# Designing a nanobody against a RodZ-like C-terminal domain

The target was a cytoskeleton protein RodZ-like C-terminal domain-containing protein from unclassified Candidatus Rokubacteria.

Target sequence: MAAVTSPYHLVARVSEPTWIRVRTEDGRLSEETIPAGQVREWVSNGPFVLTIGNAGGVSFELNGRVLPALGPSGAVISRLVLPPQQ

Starting nanobody, numbered sequentially along the chain: QVQLQESGGGLVQAGGSLRLSCAASGRTSSIFATGWFRQAPGKEREFVTAILYDDDSTNYADSVKGRFTISRDNAKNTAYLQMNSLKPEDTAVYYCAGYVWDEDSPSPFKFYWGQGTQVTVSS

Computed backbone of the complex, before any changes:
């Protein structure tokens, strides 16, 4: 069986100050309140688990594919898994 | 290809209740979240609520918190919006939206709208 490594590349583009927690599949954790106009990136070999303090203030891309918005400015998303799990 | 159809709108007196339904058809197993949006005359379409299918977590606009509840029935491929304590300000066309991950597409995130259902709240 061939080993397949296909890292996920998550990009957050912040338009309003947004607190973001990102947990990678291997348990690494990143937490930050990110100022407007900033970009952050994460790489993982598995899904990301996100907590987002201002859903309308951030745009996410996963491997270059834009995630549609899941809430307005000020909305909290306590758990979002990207890519979605079946 | 996902299709969404809202139902349950109508005319109701202030203080009353309505339940909206959003029935999904097509490749419904690709849906990972459902949202409700609304658009009043002369205004932009605004977020009302969403439910994430992974853990059924929900998010609400401040103007509807405590009055509106989103839910879903996975077996029926249907999401619901229970609207209680309705106010004239809630008058709008309500749209459901489907959040789709289509792994077979070169652009796998997709977003589908229903056709809308009118809610009118009289004073």
């Amino acid at each position: 069986m061939a080993a397949v490594t296909s890292p996920y590349h998550l990009v957050a583009r912040v338009s309003e100050p947004t607190w973001i927690r990102v947990r990678t599949e291997d348990g690494r954790l990143s937490e930050e309140t990110i100022p407007a106009g900033q970009v952050r990136e994460w790489v993982s070999n598995g899904p990301f688990v996100l907590t987002i303090g201002n859903a309308g203030g951030v745009s996410f891309e996963l491997n270059g594919r834009v995630l549609p918005a899941l809430g307005p400015s000020g909305a909290v998303i306590s758990r979002l898994v990207l890519p979605p799990q079946q | 290809q996902v299709q969404l159809q809202e139902s349950g709108g109508g005319l109701v007196q202030a203080g009353g209740s309505l339940r909206l339904s959003c029935a999904a058809s097509g490749r419904t197993s690709s849906i990972f979240a459902t949202g409700w949006f609304r658009q009043a005359p002369g205004k932009e379409r605004e977020f009302v609520t969403a439910i994430l299918y992974d853990d059924d977590s929900t998010n609400y606009a401040d103007s509807v918190k405590g009055r509106f509840t989103i839910s879903r029935d996975n077996a029926k491929n249907t999401a619901y919006l229970q609207m209680n304590s309705l106010k004239p300000e809630d008058t709008a066309v309500y749209y459901c939206a489907g959040y789709v991950w289509d792994e077979d597409s070169p652009s796998p995130f997709k977003f589908y709208w229903g056709q809308g259902t009118q809610v009118t709240v009289s004073s």

All structures here were computed, and every binding outcome is a prediction from them rather than a measurement.

Round 1. We began with A to Q at position 50, in the binder's CDR2, where alanine grazed target L70. This was predicted to weaken binding, and the starting design remained the baseline. No reliable pose emerged, but a long polar side chain may have fitted badly beside that leucine.

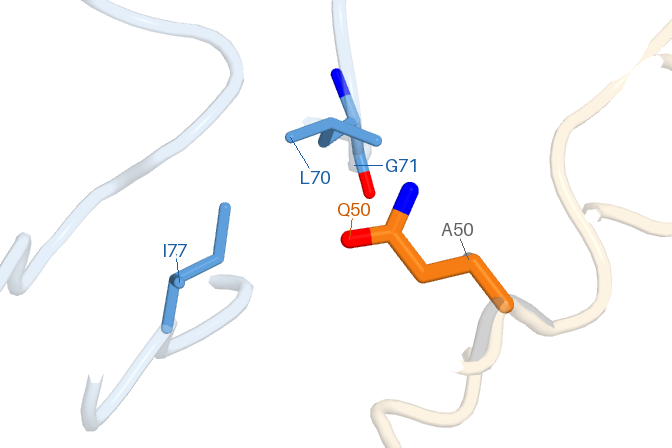
A to Q at position 50, overlaid on the earlier pose, with the old side chain gray, the new one orange and target L70, G71 and I77 blue. Throughout, dashed lines are the polar contacts of just the one model drawn; the description keeps to bonds found in a majority of the models.

Round 2. Three mutations came together: A to V at position 50, L to I at 52 and F to I at 111. The old residues met target L70, L70 and L80, and P68, respectively. The modelled interface improved greatly, making this the baseline. Binder I52 now lay against target I77, while V50 and I111 kept their predecessors' partners. Branched hydrophobic side chains perhaps fitted better, though none could be credited individually.

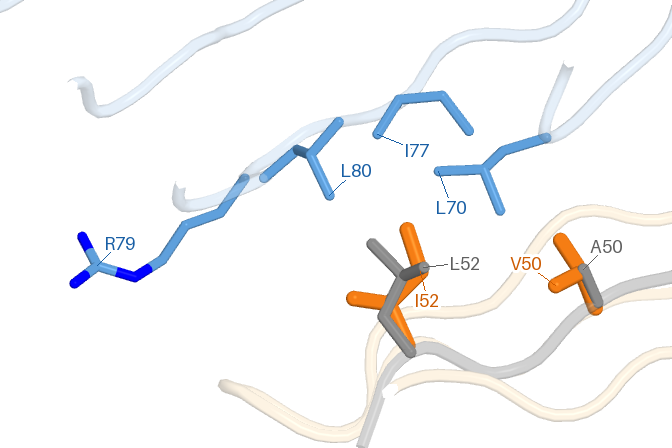
L to I at position 52 and A to V at 50, with target L70, I77, R79 and L80.

Round 3. Next came Y to A at position 99, in CDR3. The tyrosine rested on target P68 and L70 and hydrogen-bonded to the A69 backbone. The variant was a far poorer predicted binder and was dropped. Its pose was uncertain, but a methyl group presumably could not cover that loop as the ring had.

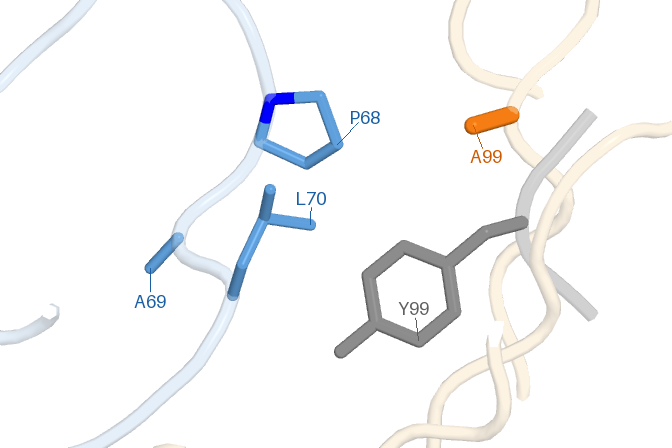
Y to A at position 99, with target P68, A69 and L70.

Round 4. P to L at position 108 replaced a CDR3 proline lying against target V4 and R65. Predicted binding weakened sharply, so proline stayed. Leucine retained only the contact with R65, and its freer backbone may have held the loop less firmly.

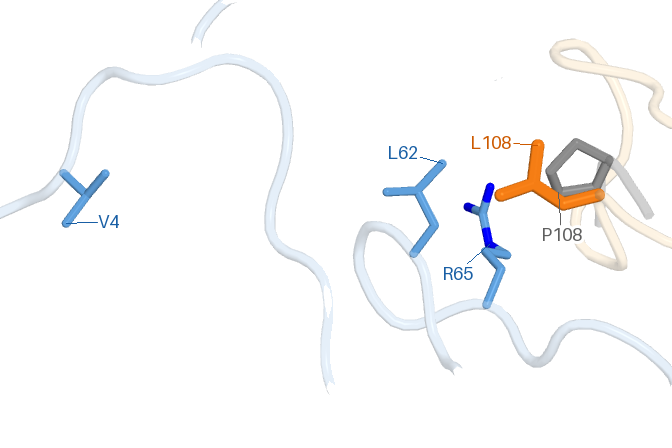
P to L at position 108, with target V4, L62 and R65.

Round 5. A to F at position 33, in CDR1, was paired with Y to F at 99. The alanine brushed target L70, and the tyrosine engaged P68 through L70. This was predicted to diminish binding greatly, and the baseline stood. Without a dependable pose, crowding at binder position 33 could not be separated from loss of the tyrosine hydroxyl.

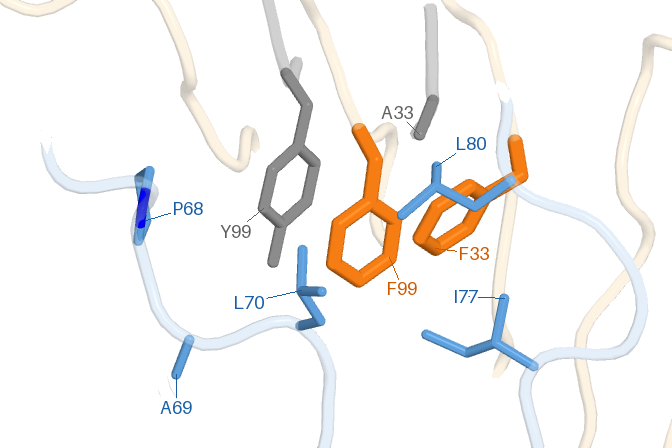
Y to F at position 99 and A to F at 33, with target P68, A69, L70, I77 and L80.

Round 6. F to L at position 109 altered a CDR3 residue nestled among target L62, R65, L67, P68, L82 and P84. The modelled interface deteriorated badly, and phenylalanine was kept. No convincing pose remained. Leucine, though hydrophobic, probably lacked the size and flat face to fill this site.

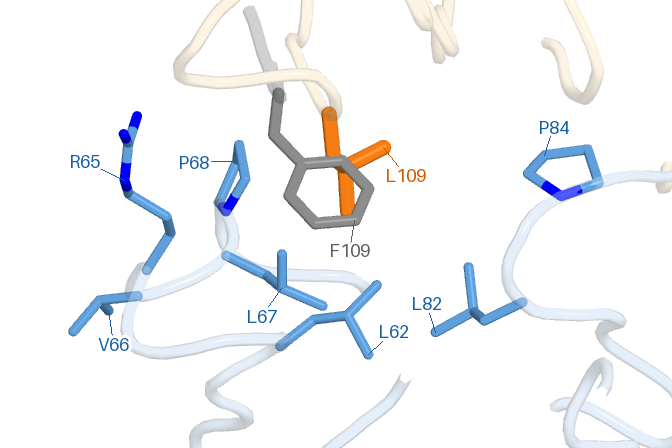
F to L at position 109, with target L62, R65, V66, L67, P68, L82 and P84.

Round 7. I to L at position 52 accompanied S to P at 105, in CDR3. The isoleucine touched target I77, and the serine skimmed A2. The result was a much poorer predicted binder, which was set aside. Binder L52 returned to target L70 and L80, while P105 found no steady partner. Target R65 traded its contacts with binder P106 and P108 for W101 and S107. The proline may have reshaped CDR3, but its effect was not isolated.

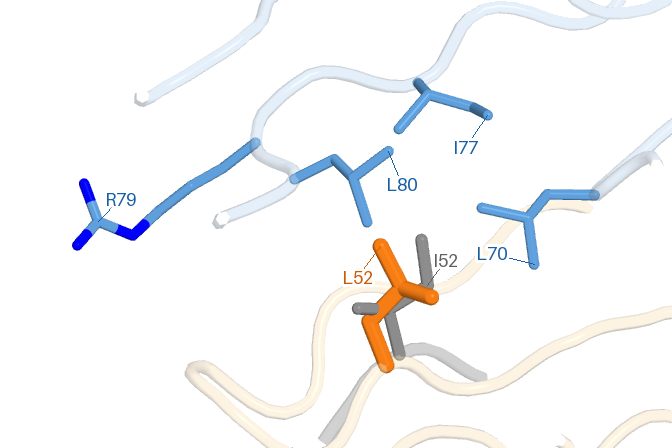
I to L at position 52, with target L70, I77, R79 and L80.

Round 8. We tried S to N at position 57, in CDR2, with I to E at 111, in CDR3. The serine lightly touched target S78 and R79, and the isoleucine sat on P68. The pair was predicted to weaken binding and was not kept. Binder N57 leaned on both target residues and hydrogen-bonded to the S78 backbone, while E111 still met P68. The salt bridge to target R79 passed from binder D54 to D55, and I52 shifted from target I77 to L80. Those shifts, or a charge against nonpolar proline, may have outweighed the new bond.

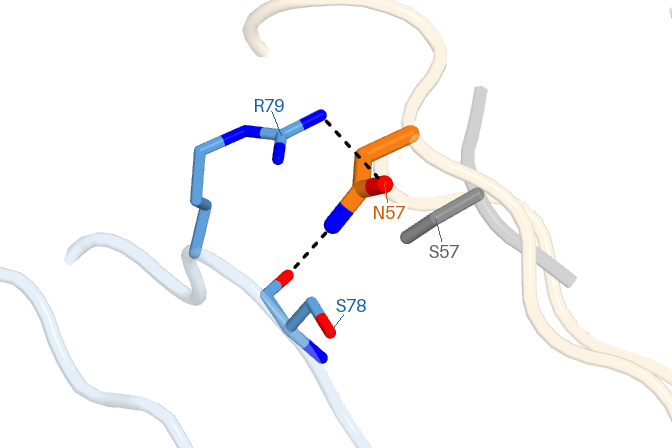
S to N at position 57, with target S78 and R79.

Round 9. This round combined S to V at position 29, V to I at 50 and D to I at 54. The first two sites grazed target Q86 and L70, respectively, and the CDR2 aspartate formed a salt bridge with R79. Predicted binding diminished steeply, leaving the baseline unchanged. No trustworthy pose emerged. Losing the charge pair was one plausible cause among three mutations.

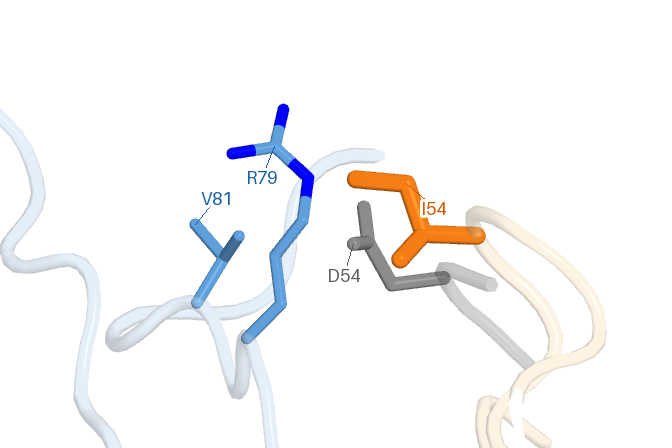
D to I at position 54, with target R79 and V81.

Round 10. V to A at position 50 joined W to F at 101 and F to P at 109. The valine brushed target L70, the CDR3 tryptophan contacted V4, L62, P83 and P84, and the phenylalanine filled the site around L67. The modelled interface deteriorated severely, and the combination was discarded. The pose was unresolved. Given round 6, losing the ring at binder position 109 was a likely contributor.

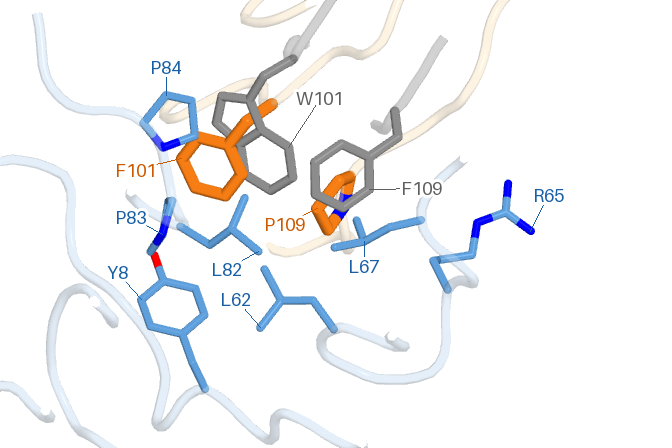
F to P at position 109 and W to F at 101, with target Y8, L62, R65, L67, L82, P83 and P84.

Round 11. S to T at position 30, in CDR1, came with S to N at 107, in CDR3. Neither serine touched the target consistently. This was a better predicted binder and became the baseline. Binder T30 just reached target Q86, and N107 had no stable partner, so the contacts did little to explain the gain.

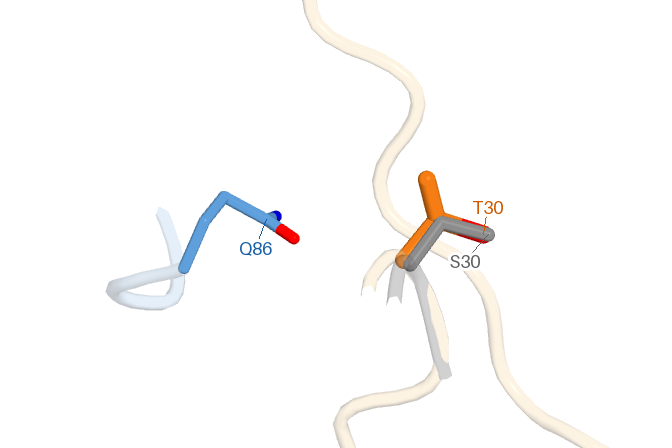
S to T at position 30, with target Q86.

Round 12. We paired Y to N at position 99 with P to V at 106. The tyrosine engaged target P68 through L70, while the CDR3 proline touched M1 and hydrogen-bonded through its backbone to R65. Binding was predicted to weaken greatly, and neither mutation was retained. No pose was reliable. Losing the aromatic ring may have hurt, as in round 3, though the proline could also have mattered.

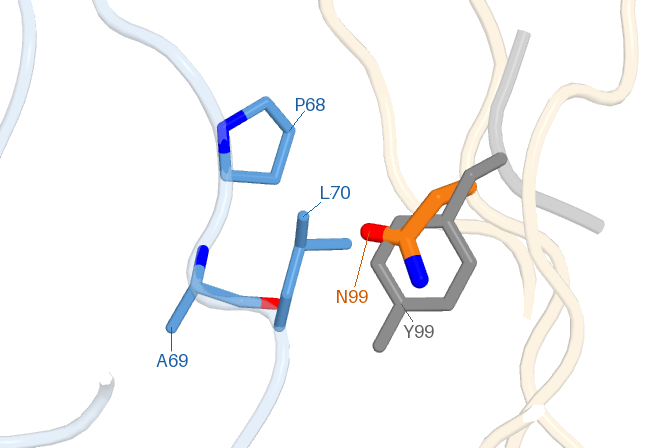
Y to N at position 99, with target P68, A69 and L70.

Round 13. The mutations were T to S at position 30, F to W at 32 and D to E at 54. The threonine skimmed target Q86, the CDR1 phenylalanine lay on L70, L80 and P84, and the aspartate paired with R79. The variant was a far poorer predicted binder, so the baseline held. All three sites kept their partners, and binder E54 added target V81. However, binder Y99 lost its bond to target A69, W101 lost L62, and F109 lost V66. The larger side chains may have nudged CDR3 out of place.

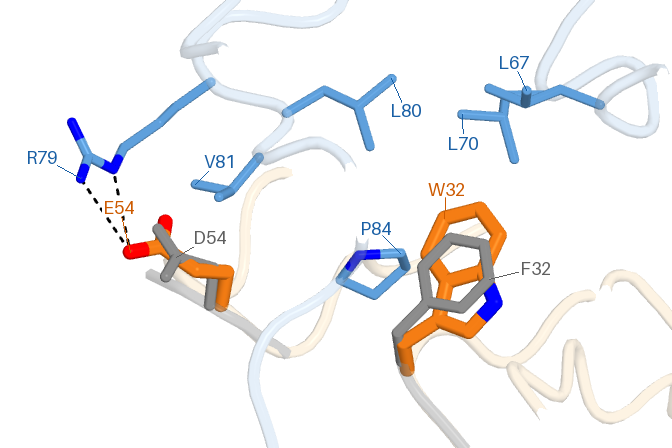
F to W at position 32 and D to E at 54, with target L67, L70, R79, L80, V81 and P84.

Round 14. S to Y at position 29 came with F to L at 32 and P to Q at 106. The old residues met target Q86, the patch of L70, L80 and P84, and M1 and R65, respectively. The modelled interface deteriorated markedly, and all three were abandoned. With no credible pose, reduced hydrophobic coverage and altered loop shape both remained possible causes.

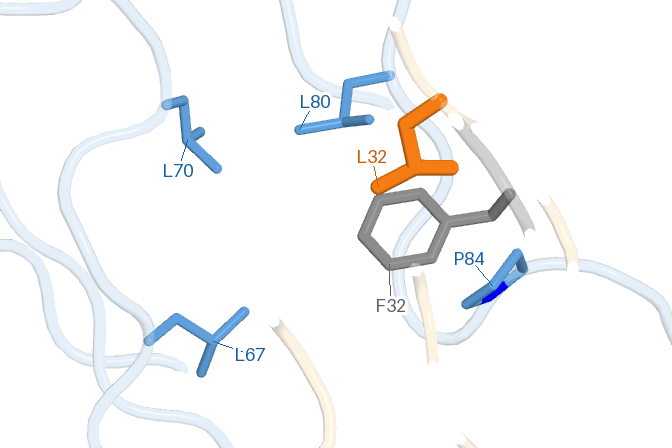
F to L at position 32, with target L67, L70, L80 and P84.

Round 15. D to L at position 54 changed only the aspartate paired with target R79. This was predicted to diminish binding substantially, so aspartate stayed. Leucine settled on target V81 instead. Binder S57 and N59 gained contacts with target S78 and V76, but F47 lost G71, Y99 lost P68, and P106 lost its bond to R65. The salt bridge had probably helped position the whole binder.

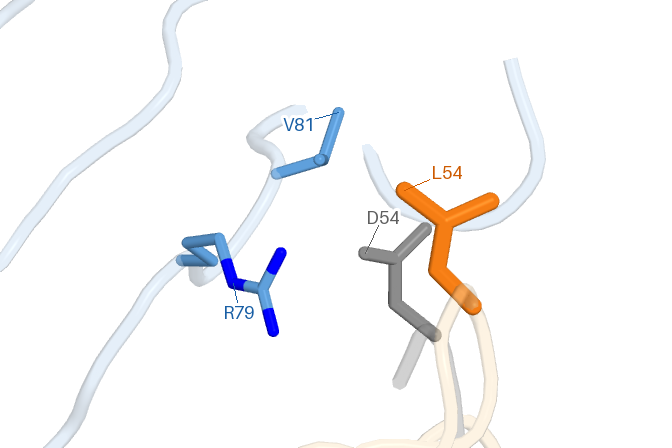
D to L at position 54, with target R79 and V81.

Round 16. W to F at position 101 was tested alone, replacing the tryptophan that contacted target V4, L62, P83 and P84. It was predicted to strengthen binding and became the baseline. Phenylalanine gave up L62, kept the rest and made a backbone hydrogen bond to target Q86. Binder E103 gained a backbone-to-backbone bond with target A3, which P108 also reached, while Y99 lost its bond to target A69. The smaller ring may have let CDR3 settle against the target's chain ends. In round 10, its companion mutations had probably masked that benefit.

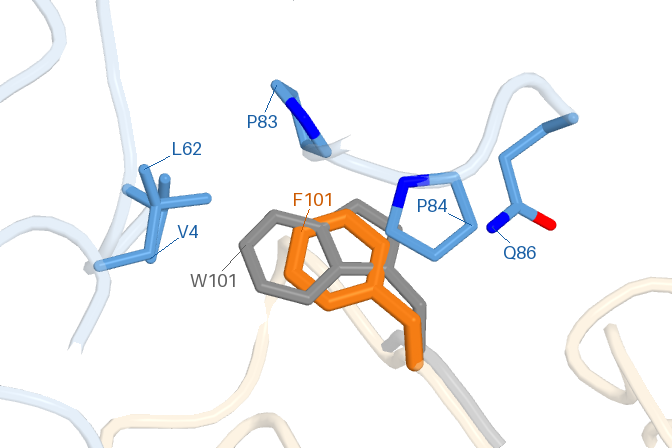
W to F at position 101, with target V4, L62, P83, P84 and Q86.

The best design carried T30, V50, I52, F101, N107 and I111. It was a far better predicted binder than the start, with a confidently modelled interface.

Final sequence: QVQLQESGGGLVQAGGSLRLSCAASGRTSTIFATGWFRQAPGKEREFVTVIIYDDDSTNYADSVKGRFTISRDNAKNTAYLQMNSLKPEDTAVYYCAGYVFDEDSPNPFKIYWGQGTQVTVSS

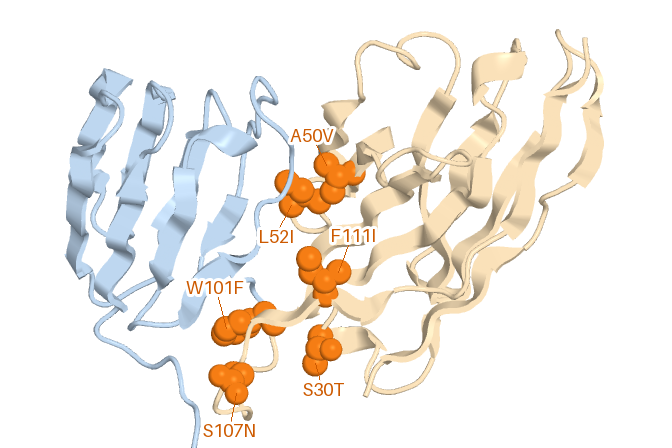
The final complex, with the target pale blue, the binder pale orange and side chains that differ from the start as orange spheres.

So what did this target want? The predictions favored aromatic rings over its hydrophobic surface: binder F109 around target L62, L67 and P68, Y99 on P68 and L70, and the moderately sized F101 on V4, P83 and P84. Y99's ring appeared more important than its hydrogen bond, which the best design lacked. Binder F32, on target L70, L80 and P84, was changed only alongside other mutations, without benefit.

The models also favored binder D54 opposite target R79, P108 beside target R65 and, as a group, the branched V50, I52 and I111. They argued against shrinking binder positions 99 or 109, putting glutamine at 50, replacing the proline at 108 with leucine, or trading the charge at 54 for a hydrophobic side chain.